The surface this nanobody covers on its target, a NusG-like N-terminal domain-containing protein from Aquimarina, is a patch of strands and loops where aromatic rings lie among charged side chains. Every structure and outcome here is computed, and none rests on a binding measurement.

Target sequence: MCISKPDQWYVLYVKARHERKIENLLKENQIETFLPLVKTVREWSDRKKEIEMPLFPSYIFVKINLKKDTHKVLSVKSYCFFIRFGEEFAKVHEYEINSIKLLLNMNVPMKVENYAPLLKVGEYRRIDKGALKGLNCEIIKADNENKVVVRIDSIKQNIVATVPSSCISEVVA

Starting nanobody: QLQLVESGGGLVQAGGSMRLSCAASRNIDDLTMGWHRQAPGKQRELVAKIDPFEADYADSVKGRFTISRDNTKNTVYLQMNSLKVEDTAVYYCAAGYPGLPLSYWGQGTQVTVSS

In silico complex, binder last:
């Protein structure tokens, strides 16, 4: 039986501040590409301007079949470098990609920080209802703030997002 | 798991040159490699780092120090020229995945610059 492996998400490392340029190049080469961007406000001498900045600087996610898409990867390999853990390319689960997309669509304050162990067993769970449906996260209530922590195991980082109370009023597993 | 072993330290006269080496136990192509130093009574500070695309330097060493890598030997170098007494420190090799904190450290090698 000859069954091709399905497309898989991988992590590419690119030169700093070239993420948008490389994303465009990858898409022009028909590579399914995800560059997570967050909105921020930057002050220039004459005006404030809303800009988008990479959530993970120098990282771009691509969904490819390495066996079928080798020529596409080779066409851009001088501009990007696959991240590896040991001898294998670092892989990202589909649910991790979907969690990032969900958080970005909420347009809430978020930051990336070092991967940390869970404080308590069972605190990290999949949400079944409401605005956070489908998210795997830990919910933290402290100092009148509601935070969700999403772990991206493949790059050893957490996303910490501050969410409105309405997002967590349906605390469901 | 990544092990880092520094070598090449020692005593040198001010104005002289010295080259530090850091051998890694695995392939380093996809890593950020760097050198930090800690002088007596001071906090550890970044000296230089190099990722797959570019090198970056502390202001105090720009133009005098050069970081480089030989991926075929899994080795990173720090070429130190025009050494000053204030460059005296224990020099540590460090490594991490690009975009992440440096999380692997060597044991350090002493560099002493005499006047």
């Amino acid at each position: 039986m000859c069954i091709s492996k399905p497309d898989q998400w991988y992590v590419l490392y690119v030169k700093a501040r070239h993420e948008r340029k490389i994303e465009n190049l990858l898409k022009e080469n028909q590579i399914e590409t995800f560059l997570p961007l967050v909105k921020t406000v930057r002050e220039w001498s004459d005006r404030k301007k809303e800009i988008e900045m990479p959530l993970f600087p120098s990282y771009i996610f691509v969904k490819i079949n390495l066996k079928k898409d080798t020529h596409k990867v080779l066409s851009v390999k001088s501009y990007c470098f696959f991240i590896r853990f040991g001898e294998e390319f670092a892989k990202v689960h589909e649910y991790e990609i979907n969690s990032i997309k969900l958080l970005l669509n909420m347009n809430v304050p978020m930051k990336v920080e070092n991967y940390a162990p869970l404080l308590k067993v069972g605190e990290y769970r999949r949400i079944d209802k409401g605005a956070l449906k489908g998210l795997n996260c830990e919910i933290i209530k402290a100092d009148n703030e509601n935070k969700v922590v999403v772990r991206i195991d493949s790059i050893k980082q957490n996303i910490v997002a501050t969410v409105p109370s309405s997002c967590i009023s349906e605390v469901v597993a | 798991q990544l092990q880092l072993v520094e070598s090449g330290g020692g005593l040198v006269q001010a104005g002289g040159s010295m080259r530090l080496s850091c051998a890694a136990s695995r392939n380093i192509d996809d890593l950020t490699m760097g050198w930090h130093r800690q002088a007596p009574g001071k906090q550890r500070e970044l000296v230089a780092k190099i990722d797959p695309f570019e090198a970056d330097y502390a202001d105090s060493v720009k133009g005098r120090f050069t970081i480089s890598r030989d991926n075929t030997k899994n080795t990173v170098y720090l070429q130190m020229n025009s050494l000053k007494v204030e460059d005296t420190a224990v020099y540590y090799c460090a490594a991490g995945y690009p975009g992440l904190p440096l999380s692997y450290w060597g044991q350090g090698t002493q560099v002493t610059v005499s006047s």

Numbering runs sequentially along each chain, without an antibody scheme. Initially, the binder's CDR1 loop meets target Phe81, CDR2 covers the area around target Tyr13, and CDR3 reaches target Tyr13, Tyr59, Arg84, Phe85 and Gln157. Each step alters the working design, the best binder so far, and is compared with it.

We begin with p.Phe53Thr/p.Gly99Asn. In CDR2, Phe53 nestles against target Tyr13, Val14, Lys15, Tyr79 and Phe81; in CDR3, the Gly99 backbone hydrogen-bonds to target Gln157. Our model suggests that the pair hinders recognition of the target, so it is dropped. No reliable pose emerges. Losing the ring is a plausible cause, but the two effects cannot be separated.

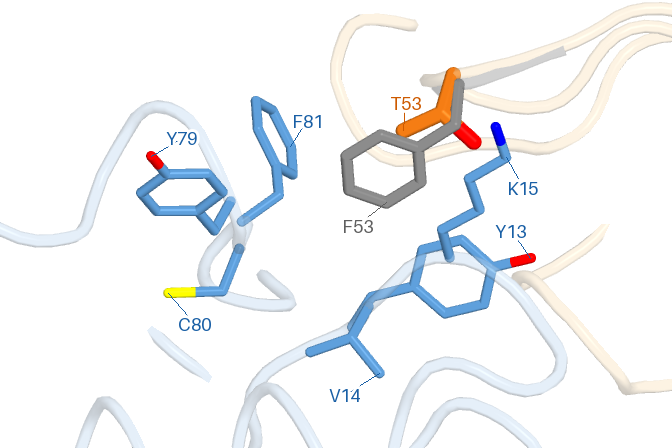
The p.Phe53Thr site, old side chain gray and new orange, with target residues including Tyr13, Tyr79 and Phe81 in blue. Throughout, dashed lines are the polar contacts of just the one model drawn; some don't hold up in repeat predictions, and the text doesn't count them.

Next, p.Pro98Met replaces a CDR3 proline that rests on target Tyr13 and hydrogen-bonds through its backbone to target Tyr59. With this modification, predicted affinity holds steady, and proline stays. Methionine touches target Tyr13 and Phe81, but binder Asp51 loses its hydrogen bond to Tyr13 and binder Arg26 nears the like-charged target Arg84. Gains and losses may cancel.

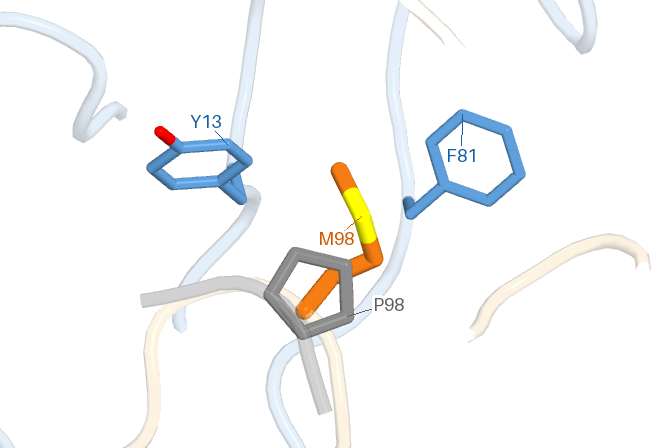
Substitution p.Pro98Met beside target Tyr13 and Phe81.

With p.Phe53Gln, a polar amide replaces the ring lying among target Tyr13, Tyr79 and Phe81. This variant's computed binding is weaker than that of the working design, and it is set aside. Its placement is uncertain, but glutamine probably substitutes poorly for a flat, nonpolar face among aromatic neighbors.

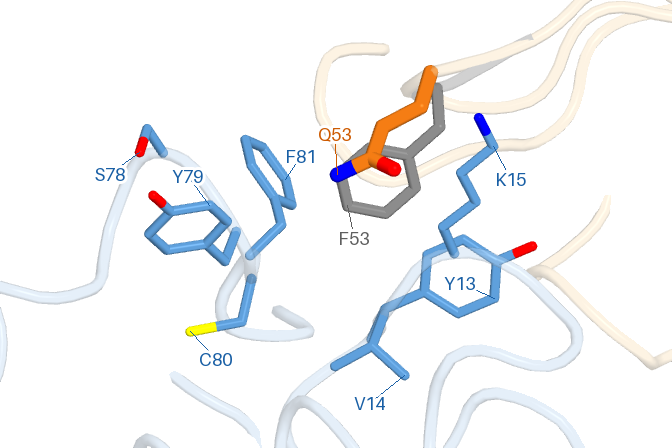
Substitution p.Phe53Gln with target Tyr13, Tyr79, Phe81 and their neighbors.

In p.Glu54Leu/p.Leu100Pro, the outgoing CDR2 glutamate grazes target Lys15 and Ala16, while the CDR3 leucine leans on target Gln157. Judged against the working design, the modelled hold is neither firmer nor looser, so neither change is kept. Leu54 finds no lasting partner and Pro100 meets target Phe85, apparently trading one contact for another.

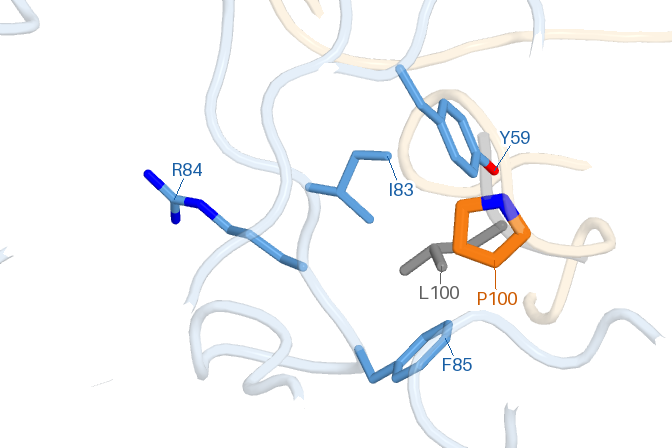
Substitution p.Leu100Pro near target Tyr59, Ile83, Arg84 and Phe85.

The pair p.Asp29Ile/p.Leu100Gln changes a CDR1 aspartate with no stable target contact and the same leucine on target Gln157. The predicted interaction benefits, and both substitutions enter the working design. Ile29 has no steady partner here, whereas Gln100 hydrogen-bonds to target Tyr59 and the backbone of target Ile155. Those bonds could explain the gain, although neither substitution is tested alone.

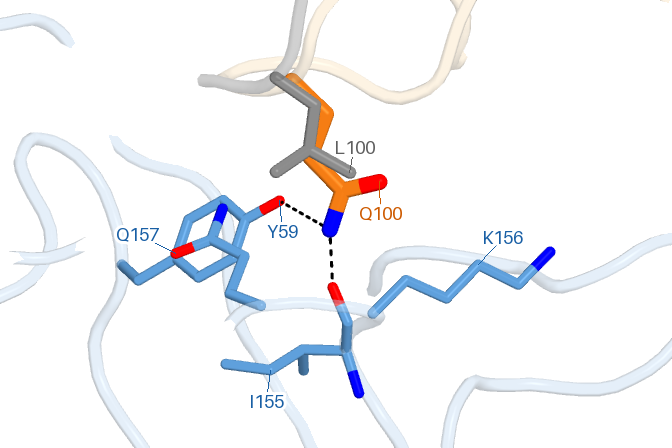
Substitution p.Leu100Gln with target Tyr59, Ile155, Lys156 and Gln157.

Now p.Pro52Met/p.Gly99Glu alters a CDR2 proline touching target Phe81 and a glycine that at this stage only skims target Tyr13, Tyr59 and Gln157. The pair seems to hurt predicted binding badly and is discarded. Without a dependable pose, the cause is open: replacing rigid proline or flexible glycine could reshape a loop, and the new charge could be costly to bury.

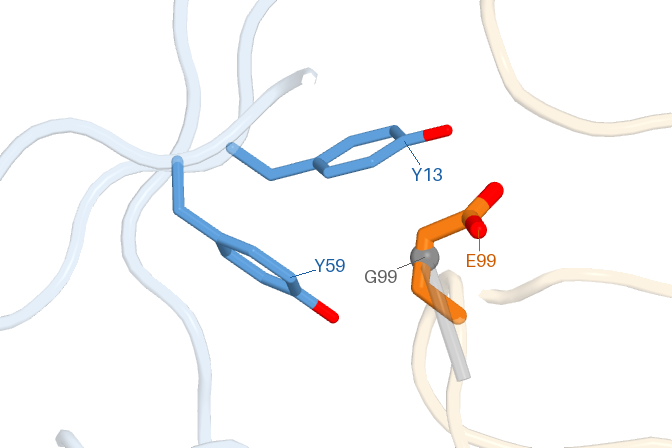
Substitution p.Gly99Glu beside target Tyr13 and Tyr59.

In p.Asp51Glu/p.Tyr97Asp, the CDR2 aspartate bonded to target Tyr13 is lengthened, and the CDR3 ring lying against target Arg84 and Phe85 is removed. Our model suggests that this greatly hinders recognition, and the working design stands. The variant cannot be placed with confidence; disturbed hydrogen-bond geometry, lost ring packing or both may be responsible.

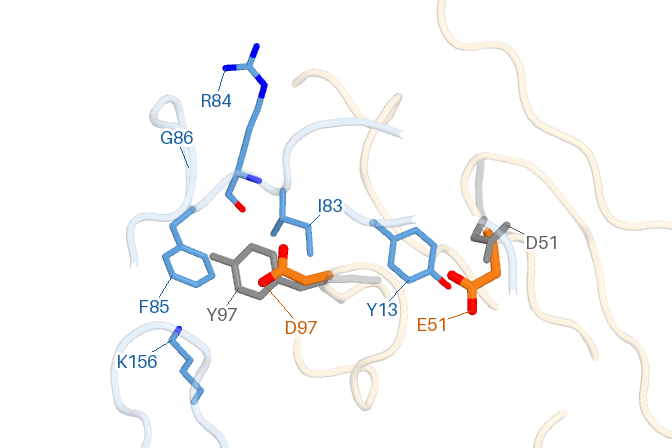
Substitutions p.Asp51Glu/p.Tyr97Asp with target residues including Tyr13, Arg84 and Phe85.

Through p.Phe53Met, a flexible nonpolar chain takes over from the ring contacting target Tyr13, Val14, Lys15, Tyr79 and Phe81. Predicted affinity falls sharply, so phenylalanine remains. No trustworthy pose results, but the outcome suggests that hydrophobicity alone is insufficient here and that shape matters.

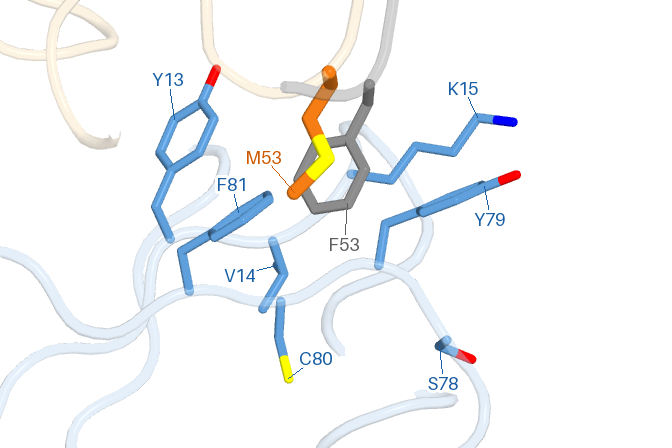
Substitution p.Phe53Met amid target residues including Tyr13, Tyr79 and Phe81.

The step p.Phe53Ile/p.Pro98Phe removes that same ring and adds one where proline meets target Tyr13 and Tyr59. Computed binding is on par with that of the working design, which is retained. The pose shifts: Ile53 touches only target Tyr13, while Phe98 covers target Tyr13, Phe81 and Ile83. Binder Tyr97 moves from target Phe85 to Glu87, binder Gln100 trades target Tyr59 for the Arg84 backbone, and binder Asp51 loses its hydrogen bond. The new ring may compensate for the old.

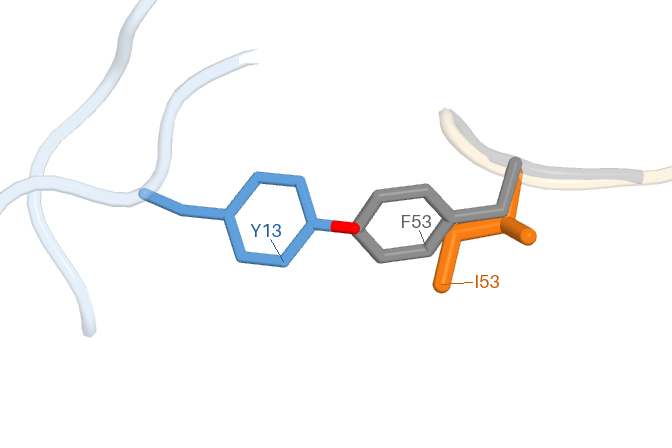
Substitution p.Phe53Ile next to target Tyr13.

Further along CDR3, p.Pro101Gln replaces a proline that just brushes target Asn114. Against the working design, the predicted hold is neither firmer nor looser, and proline is kept. Glutamine settles against Asn114, a contact that seems to add little.

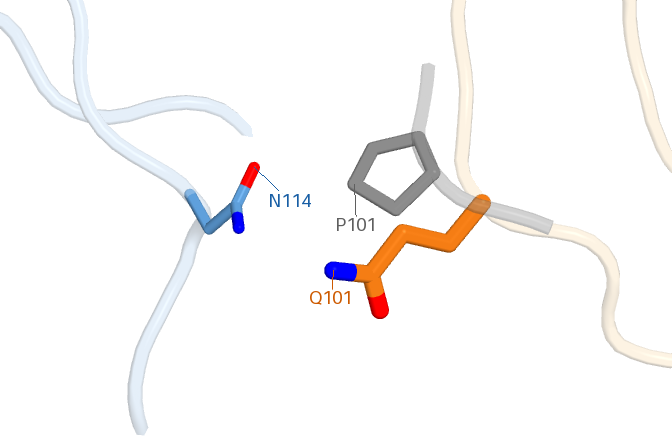
Substitution p.Pro101Gln next to target Asn114.

In CDR1, p.Arg26Phe exchanges an arginine in glancing contact with target Gly86 for an aromatic ring. The modelled interaction suffers, so arginine stays. No clear pose is found, and so faint an original contact does not explain the loss.

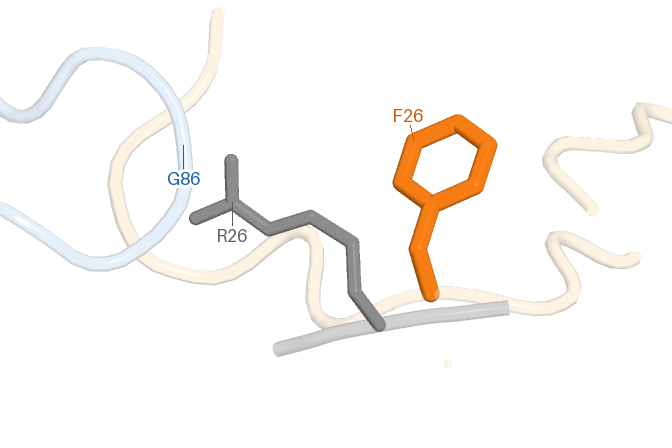
Substitution p.Arg26Phe near target Gly86.

With p.Pro98Leu, a branched aliphatic chain replaces the proline on target Tyr13 and Tyr59. This seems to help predicted binding, and leucine joins the working design. It lies against target Tyr13 and Phe81. Binder Tyr97 leaves target Phe85 for Gly86 and a hydrogen bond to Glu87, while binder Gln100 releases target Tyr59 and Ile155. Methionine reaches the same rings without a gain, so leucine's shape or the accompanying rearrangement may be what counts.

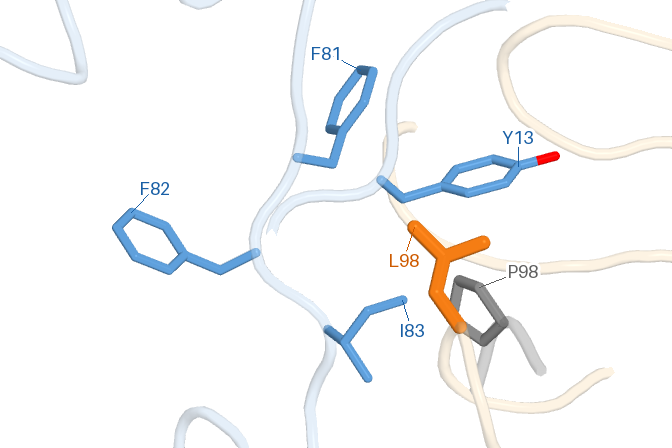
Substitution p.Pro98Leu with target Tyr13, Phe81, Phe82 and Ile83.

Then p.Leu98Val shortens the side chain spanning target Tyr13 and Phe81. Our model suggests that recognition is essentially unaffected, and leucine is retained. Valine touches only Tyr13, implying that reaching Phe81 from this position is dispensable.

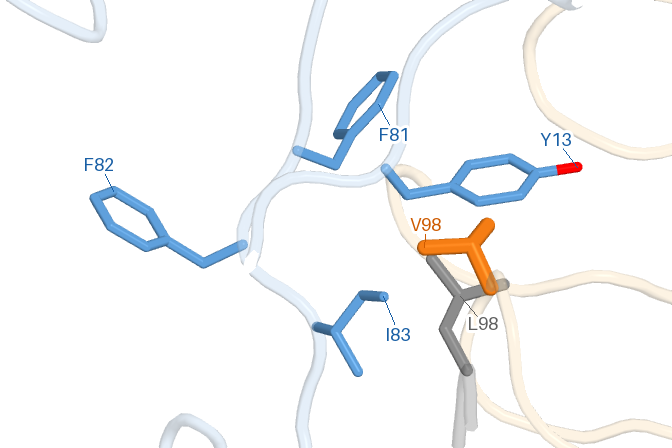
Substitution p.Leu98Val with target Tyr13, Phe81, Phe82 and Ile83.

The substitution p.Gln100Glu puts a charge where glutamine now hydrogen-bonds to the backbone of target Arg84 and rests on target Phe85. Expected affinity holds steady, so glutamine stays. Glutamate keeps the Phe85 contact and bonds to the backbone of target Gly86 instead, apparently an even exchange.

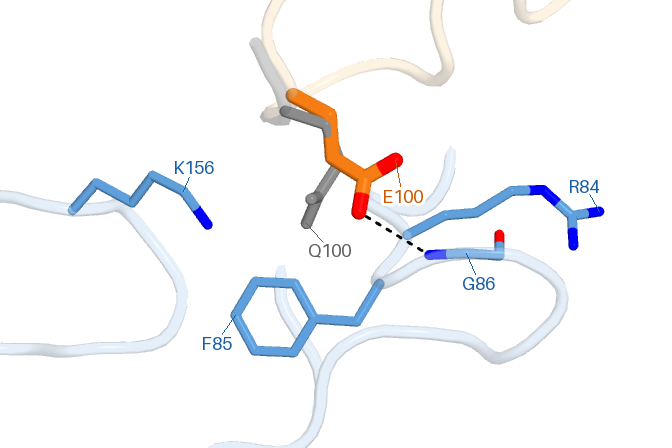
Substitution p.Gln100Glu among target Arg84, Phe85, Gly86 and Lys156.

In p.Asp51Tyr/p.Leu98Val, the outgoing aspartate both touches and hydrogen-bonds to target Tyr13, and the leucine contacts target Tyr13 and Phe81. This variant's predicted binding is far weaker than that of the working design, and it is rejected. No convincing pose appears. Since Val98 alone is tolerated, the bulky tyrosine is the likelier cause.

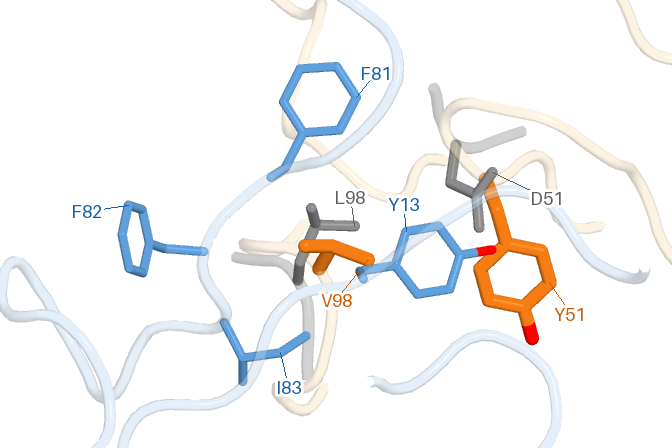
Substitutions p.Asp51Tyr/p.Leu98Val with target Tyr13, Phe81, Phe82 and Ile83.

With p.Asp51Val, a small nonpolar group replaces the carboxylate bonded to target Tyr13. Judged against the working design, the computed hold is looser, and aspartate remains. Valine scarcely reaches Tyr13, although binder Pro52 now leans on that ring. The new packing probably cannot repay the lost hydrogen bond.

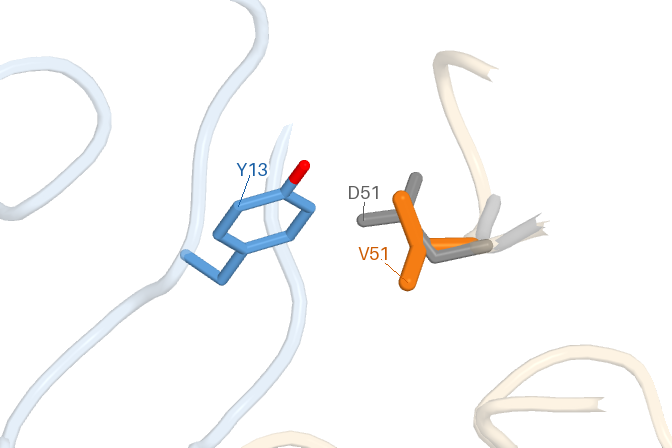
Substitution p.Asp51Val beside target Tyr13.

In CDR3, p.Gly99Lys adds a long, positively charged side chain where glycine now only grazes target Ile83 and Lys156. The predicted interaction benefits, and lysine is carried forward. It lies against target Tyr13, Tyr59 and Ile83, while binder Gln100 gains a hydrogen bond to target Lys156. Lysine's hydrocarbon stem plausibly fills space that glycine leaves empty.

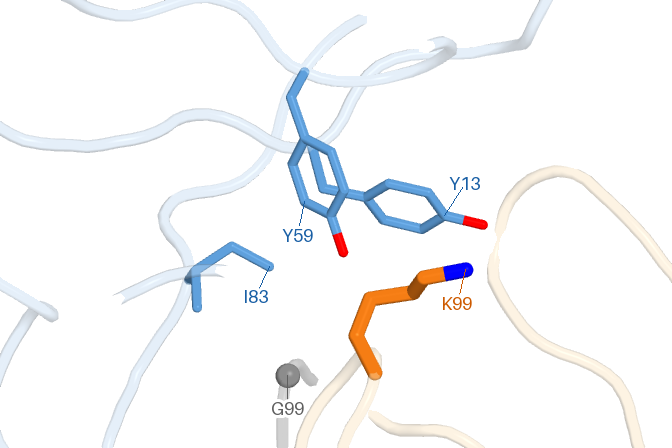
Substitution p.Gly99Lys with target Tyr13, Tyr59 and Ile83.

With p.Asp51Phe, an aromatic ring replaces the aspartate that touches and bonds to target Tyr13. This seems to hurt predicted binding severely and is not adopted. Phe51 makes no lasting target contact, binder Phe53 loses target Tyr79, and binder Gln100 loses its bond to target Lys156. Bulk here appears to disturb the wider interface as well as removing a hydrogen bond.

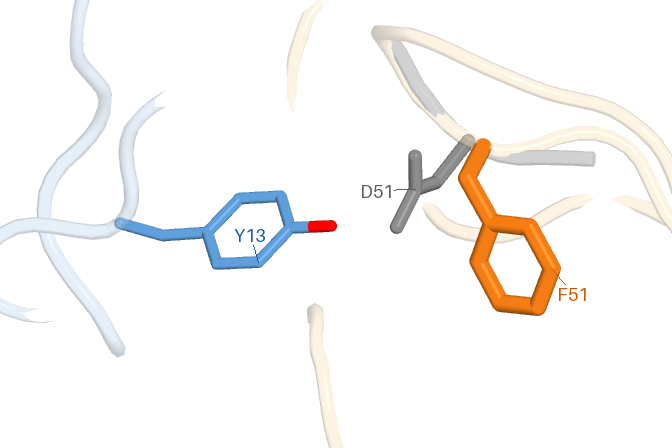
Substitution p.Asp51Phe beside target Tyr13.

The best design overall carries p.Asp29Ile/p.Pro98Leu/p.Gly99Lys/p.Leu100Gln. It is predicted to bind far better than the starting nanobody, with moderate confidence in the modelled interface.

Final sequence: QLQLVESGGGLVQAGGSMRLSCAASRNIIDLTMGWHRQAPGKQRELVAKIDPFEADYADSVKGRFTISRDNTKNTVYLQMNSLKVEDTAVYYCAAGYLKQPLSYWGQGTQVTVSS

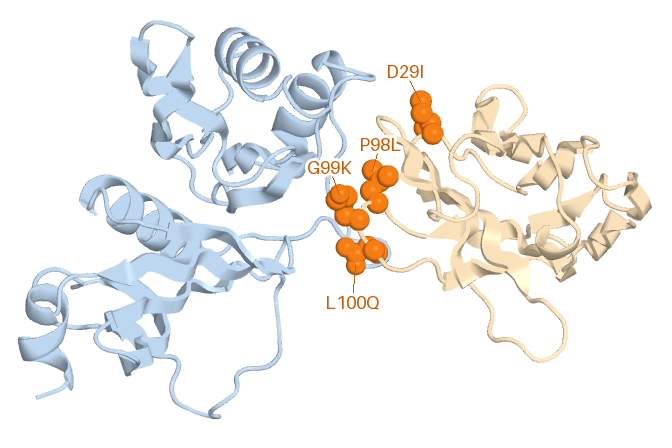
The whole final complex, target pale blue and binder pale orange, with side chains that differ from the start as orange spheres.

The predictions favor a binder that surrounds target Tyr13 and Phe81. In CDR2, that means a short hydrogen-bonding aspartate at position 51 and a phenylalanine ring at 53. In the final model, binder Glu54 also bonds to Tyr13, while binder Ile29, Asp30 and Pro52 cover Phe81.

In CDR3, they favor a branched aliphatic residue at 98, leucine or valine, and a lysine at 99 lying along target Tyr13, Tyr59 and Ile83. Binder Tyr97 engages target Arg84, Gly86 and Glu87, though its contribution is never isolated. Position 100 accepts glutamine or glutamate, and 101 proline or glutamine.

They disfavor nonpolar or bulky residues at binder position 51, phenylalanine at 26, and removal of the ring at 53, which is tolerated only alongside a new ring at 98 and a shifted pose. Asparagine and glutamate at 99 appear only in unfavorable pairs, so their individual effects remain uncertain.